Reshaping a minibinder against the flagellar protein FliL

A phenylalanine on the last strand of FliL, a flagellar protein from Rhodobacterales, sat in the middle of this binding site, with nonpolar residues from nearby helices alongside it. The binder was a miniprotein of 65 residues. Every structure and outcome here came from a model's prediction, not from an experiment.

The target sequence, possibly a single domain of the protein: MILAPAATIAHAHETSVLPDIAFVPLEPVTITLGEVAANIHLRFTAQLEVESARKDEVTLLVPRILDVLNGYLRAVEVSELGDPNALVRLRSQMLRRIQIVTGEGRVRDLLVTEFVLN

The starting binder: MKTYKHTFKKLAIMKDGTIEFIEVEGKQIVYPDGRVEFQYKNLIPEEYENAKEIKYLDVDIEEIN

Folding the sequences together gives this model.
Amino acid sequence: MILAPAATIAHAHETSVLPDIAFVPLEPVTITLGEVAANIHLRFTAQLEVESARKDEVTLLVPRILDVLNGYLRAVEVSELGDPNALVRLRSQMLRRIQIVTGEGRVRDLLVTEFVLN
Amino acid sequence: MKTYKHTFKKLAIMKDGTIEFIEVEGKQIVYPDGRVEFQYKNLIPEEYENAKEIKYLDVDIEEIN
Repeated sequence: MILAPAATIAHAHETSVLPDIAFVPLEPVTITLGEVAANIHLRFTAQLEVESARKDEVTLLVPRILDVLNGYLRAVEVSELGDPNALVRLRSQMLRRIQIVTGEGRVRDLLVTEFVLN
Repeated sequence: MKTYKHTFKKLAIMKDGTIEFIEVEGKQIVYPDGRVEFQYKNLIPEEYENAKEIKYLDVDIEEIN
């Protein structure tokens, strides 16, 4: 009748410390926007929130992800950036495009770490 | 000239089940001539090493001046 349940409880407690998510950093994206004479510069950095099991496969896709983001950001009009909701909208649009390229279930979120326009 | 303060609100659910509420501020300036400046820098997610999940919540945008 006597088992050693204490070891079972301790192991269950310890196994819950592994994270479900991992972060994949994106190299900085620098874009020049605007009219010929205005040369407006955008610096964008972010991390992708992914399931830990997907980290390596998403990392291999980073060059394709950066290509999509560069294409999107270069097409953004400066007037669009004047909207108070600009960053919120751009984040949503970028996340959607990333998820299309990476496929279902790989990238959970886009964590913007820098958005600097000057 | 219009200046906007952005407050991005997030929830971090930690590995031990605790929940942290995080606010990050950004600043946006729109000039009369159409120029736009934006400054948003988040903390590097080293603080999230113990996070199980991070959820974006509402964004509060307030015009200043």

That phenylalanine was Phe115. In the starting model, Phe38 and Tyr40 on the binder's third strand both touched it, and their backbones hydrogen-bonded to target Leu117 and Phe115, respectively. The binder's first strand met target Pro84 and Leu87, while its fourth reached target Phe23 and Leu111. Each step edited the incumbent, the best design so far, and was judged against it.

Step 1. What K15H and V59A did to predicted binding was leave it about the same. Binder position 15, in a loop, had no steady target contact as lysine or histidine. On the fourth strand, the shorter Ala59 lost valine's contact with target Val88, which suggested that this contact was dispensable. The starting design remained the incumbent.

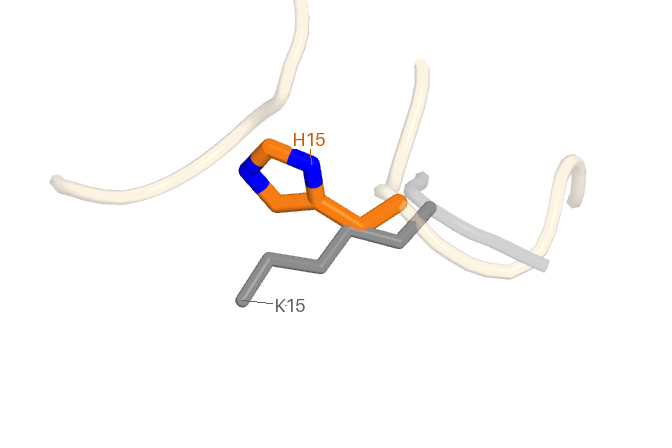
K15H, with the old binder laid onto the new pose, the old side chain gray and the new one orange; target residues, blue in close-ups, were too distant to draw. The close-ups each come from a single predicted structure, whose polar contacts are dashed; the text follows the consensus of the predictions, so the two can differ.

Step 2. In the Y4F and K15N variant, predicted recognition of the target was poorer than in the incumbent. First-strand residue 4 still rested against target Pro84 without its hydroxyl, and residue 15 still made no steady contact. Elsewhere, binder Ile54 lost target Phe23. The contacts did not reveal which edit was responsible, and neither was kept.

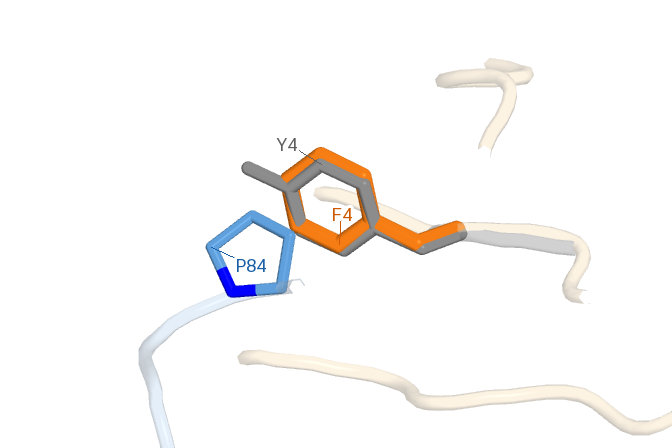
Y4F beside target Pro84.

Step 3. Carrying Q39H and E53L, the binder formed a stronger predicted interaction than the incumbent did. Third-strand residue 39 switched from target Val116 to Asn118, while fourth-strand residue 53 traded a salt bridge with target Arg108 for nonpolar contact with Leu18. Exposed salt bridges often contribute little, so the trade may have paid, but either edit could have supplied the gain. Both were carried forward.

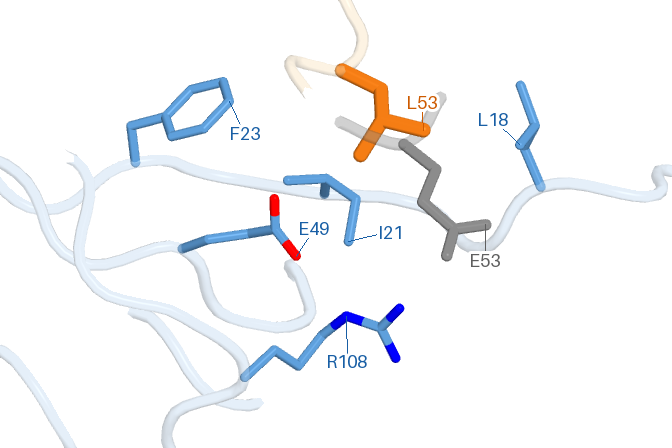
E53L among target Leu18, Ile21, Phe23, Glu49 and Arg108.

Step 4. When I54E was introduced into the incumbent, predicted binding was greatly weakened. Ile54, on the binder's fourth strand, had lain against target Leu111; with glutamate there, the binder could not be placed reliably. A negative charge beside that leucine, and near target Glu49, was probably costly. Isoleucine stayed.

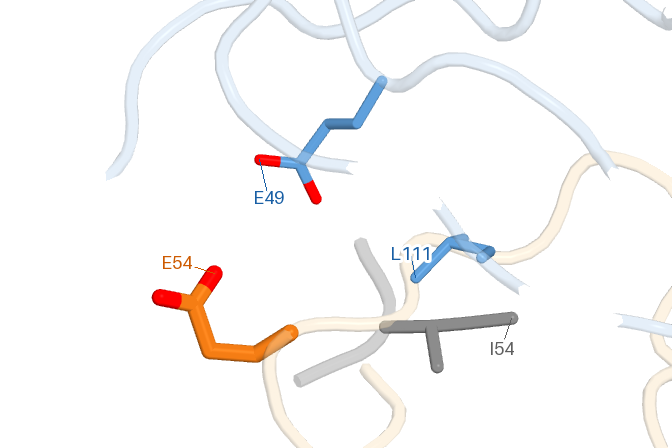
I54E laid onto the earlier design's pose, near target Glu49 and Leu111.

Step 5. Should the binder carry Y4M and G34L, the model predicted, its affinity would fall sharply. Binder Tyr4 had covered target Pro84, and third-strand Gly34 had just grazed target Val78, but the variant had no dependable bound arrangement. Leucine may have crowded the site or strained a backbone suited to glycine, though losing the aromatic ring could also have mattered. Both edits were dropped.

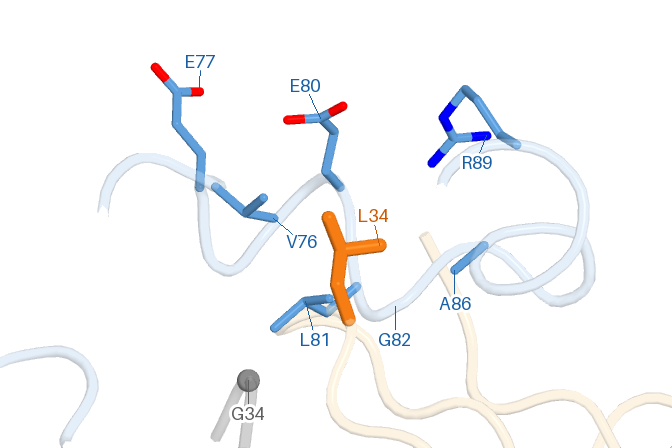
G34L laid onto the earlier design's pose, near target residues including Val76, Glu77, Glu80 and Leu81.

Step 6. Putting Y40R into the binder made predicted affinity fall steeply. Tyr40 had nestled against target Leu87 and Phe115 in the middle of the strand pairing, and arginine left the binding geometry uncertain. The likely cost was burying a charge among nonpolar side chains. The incumbent stood.

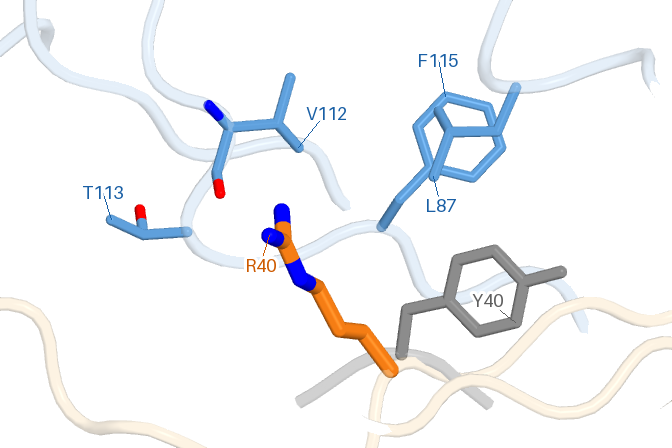
Y40R laid onto the earlier design's pose, with target Leu87, Val112, Thr113 and Phe115.

Step 7. What V36T and I44Q did to modelled binding was weaken it severely. Third-strand Val36 had touched target Leu81, and Ile44, in the following binder loop, had touched target Thr113. No trustworthy complex emerged afterward. Both edits made a greasy contact polar, so either or both may have hurt, and neither was retained.

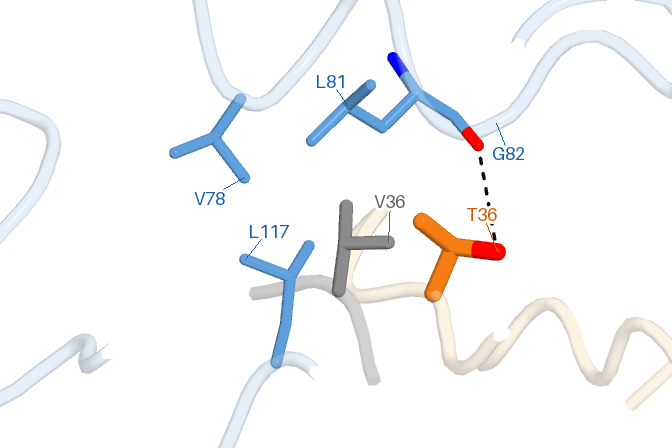
V36T with target Val78, Leu81, Gly82 and Leu117.

Step 8. In the A51L variant, computed recognition was poorer than in the incumbent. The larger loop residue turned a glancing touch on target Phe23 into real packing, and the third strand gained contacts too. However, binder Leu43 lost its packing against target Val112 and Thr113 and its backbone hydrogen bond to Thr113. Accommodating the extra bulk may have displaced a more valuable part of the loop, and alanine stayed.

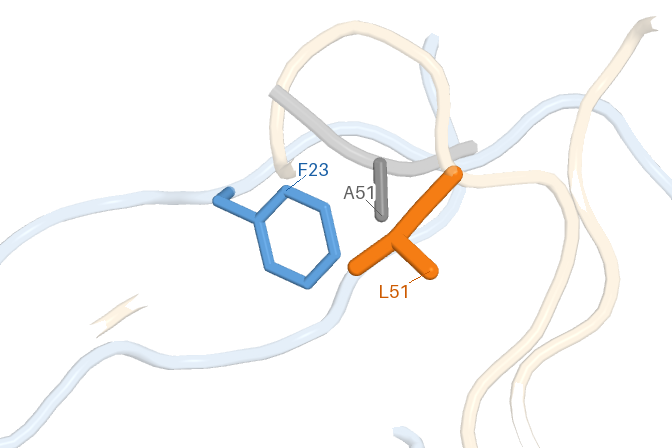
A51L beside target Phe23.

Step 9. Carrying I44E, the binder formed a weaker predicted interaction than the incumbent did. Isoleucine had sat against target Thr113, which glutamate only brushed. Despite gains elsewhere, binder Leu43 again lost its hold on target Val112 and Thr113, suggesting that a nonpolar neighbor helped seat it. The edit was discarded.

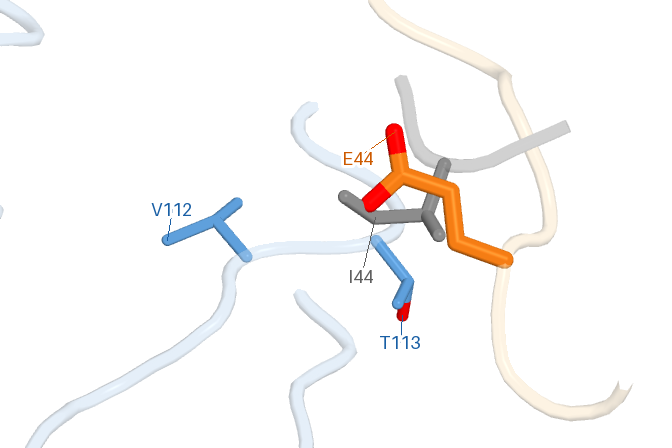
I44E next to target Val112 and Thr113.

Step 10. When V36R and L43Q were introduced, predicted binding was much weakened. Binder Val36 had met target Leu81, and Leu43 had gripped target Val112 and Thr113; the variant yielded no convincing placement. As in step 7, polar groups probably suited these surfaces poorly, although the two effects could not be separated. The incumbent was unchanged.

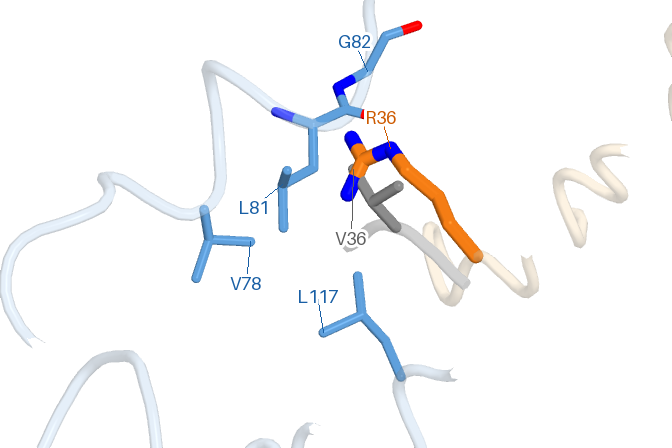
V36R with target Val78, Leu81, Gly82 and Leu117.

Step 11. Should the binder carry Y40F, the prediction ran, its affinity would rise. Phenylalanine preserved the packing against target Leu87 and Phe115 and the backbone hydrogen bond to Phe115. Binder Val36 gained target Gly82, while binder His6 lost a hydrogen bond to the backbone of target Pro84. Shedding a hydroxyl may have suited the nonpolar surroundings, though the contacts gave no clear explanation. This became the incumbent.

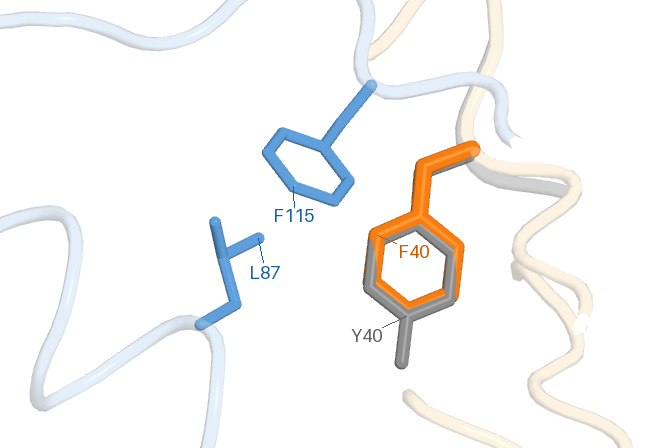
Y40F against target Leu87 and Phe115.

Step 12. With I19V put into the binder, predicted affinity held roughly steady. This second-strand position had no lasting target contact before or after, and trimming a methyl group there apparently mattered little. Isoleucine was retained.

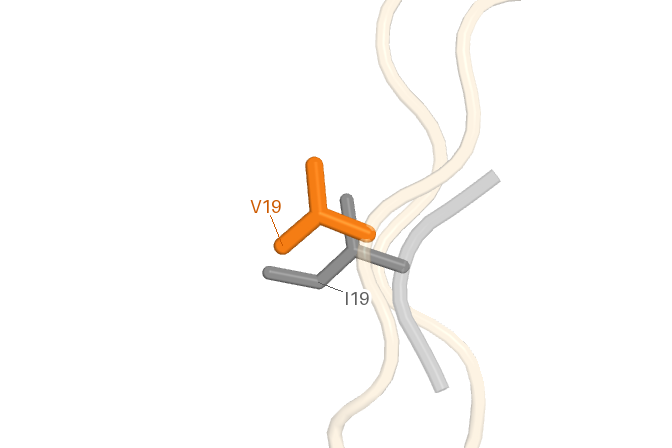
I19V, with no target residue near enough to draw.

Step 13. The effect of F8L and L43G on predicted binding was to weaken it greatly. First-strand residue 8 no longer reached target Leu87, and Gly43 lost both the packing against target Val112 and Thr113 and the backbone bond to Thr113. Glycine can make that bond, so leucine may have been holding the loop in position. The damage could not be assigned to one edit, and both were rejected.

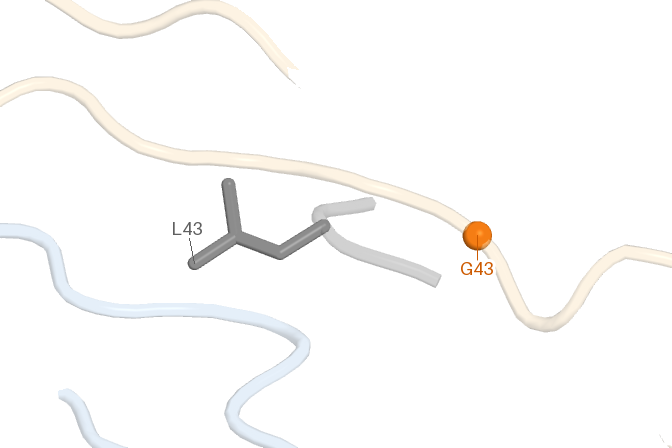
L43G, with the old binder laid onto the new pose and no target residue near enough to draw.

Step 14. In the F38M variant, modelled recognition improved over the incumbent. Methionine kept the ring's contacts with target Leu81, Phe115 and Leu117, along with the backbone bond to Leu117. Binder Val36 gained target Val78 and Leu117, while binder Glu37 lost target Asn118. A slimmer, flexible side chain perhaps let the strand settle more snugly. The edit was adopted.

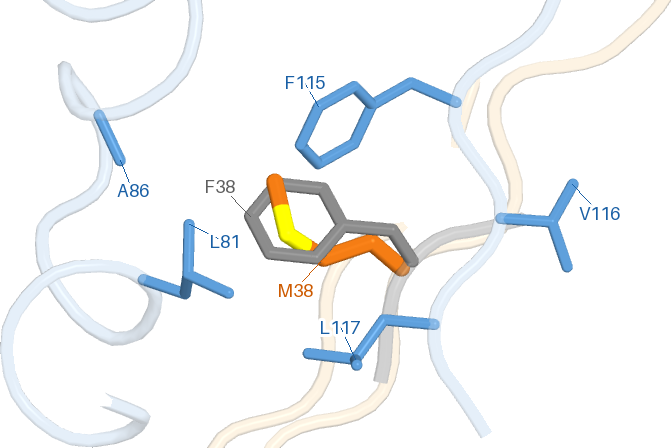
F38M among target Leu81, Ala86, Phe115, Val116 and Leu117.

Step 15. Carrying F40Y and E49L, the binder formed a stronger computed interaction than the incumbent did. The restored Tyr40 made the same contacts as phenylalanine, and binder His6 regained its bond to target Pro84. Binder loop residue 49 went from skimming target Phe23 to leaning on target Gln47. Since step 11 had favored phenylalanine, Leu49 was a plausible contributor, but it was never tested alone and Met38 had since changed the surroundings. Both edits were kept.

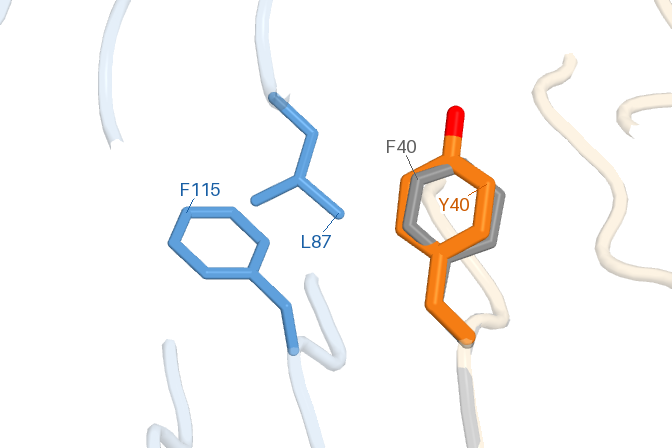
F40Y against target Leu87 and Phe115.

Step 16. When K41L and K52V were introduced, predicted binding was left essentially unchanged. Binder loop residue 41 kept target Val116 and added Glu114, while fourth-strand residue 52 exchanged a faint touch on target Ile21 for packing against Leu18 and Pro19. These contacts may have been too exposed to add much, and the incumbent stayed.

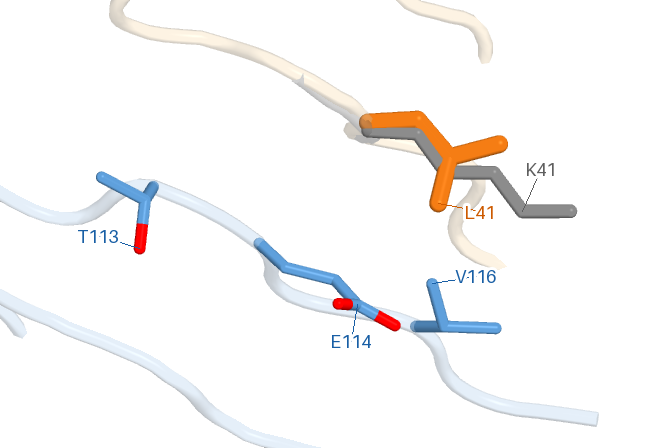
K41L near target Thr113, Glu114 and Val116.

The best design came from step 15 and was predicted to bind far better than the start, with a confidently modelled interface. Its net edits were F38M, Q39H, E49L and E53L.

The final binder: MKTYKHTFKKLAIMKDGTIEFIEVEGKQIVYPDGRVEMHYKNLIPEEYLNAKLIKYLDVDIEEIN

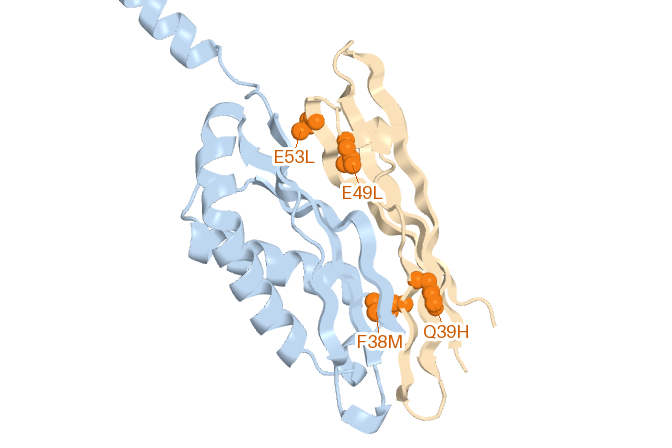
The final complex, with the target pale blue, the binder pale orange and side chains differing from the start shown as orange spheres.

What the predictions favored against FliL was a binder strand paired with the backbone of target Phe115 and Leu117, with nonpolar side chains covering the adjacent surface. On the binder, that meant valine at 36, methionine in preference to phenylalanine at 38, and an aromatic ring at 40, either tyrosine or phenylalanine. Binder Leu43 and Ile44 extended the grip along target Leu111 to Thr113, Ile54 covered target Phe23 and Leu111, and Phe8 met target Leu87. Binder Gln28 and Tyr56 hydrogen-bonded to the target backbone but were never varied. Binder His39, Leu49 and Leu53 arrived in paired edits, so their individual worth remained open.

The predictions disfavored the charged side chains tried at binder positions 40, 44 and 54, as well as paired edits that made 36 and the loop polar, shrank 8 and 43, or replaced Tyr4 and Gly34. Extra contacts alone did not ensure a gain, and every variant that loosened the hold of binder Leu43 on the target was predicted to bind worse.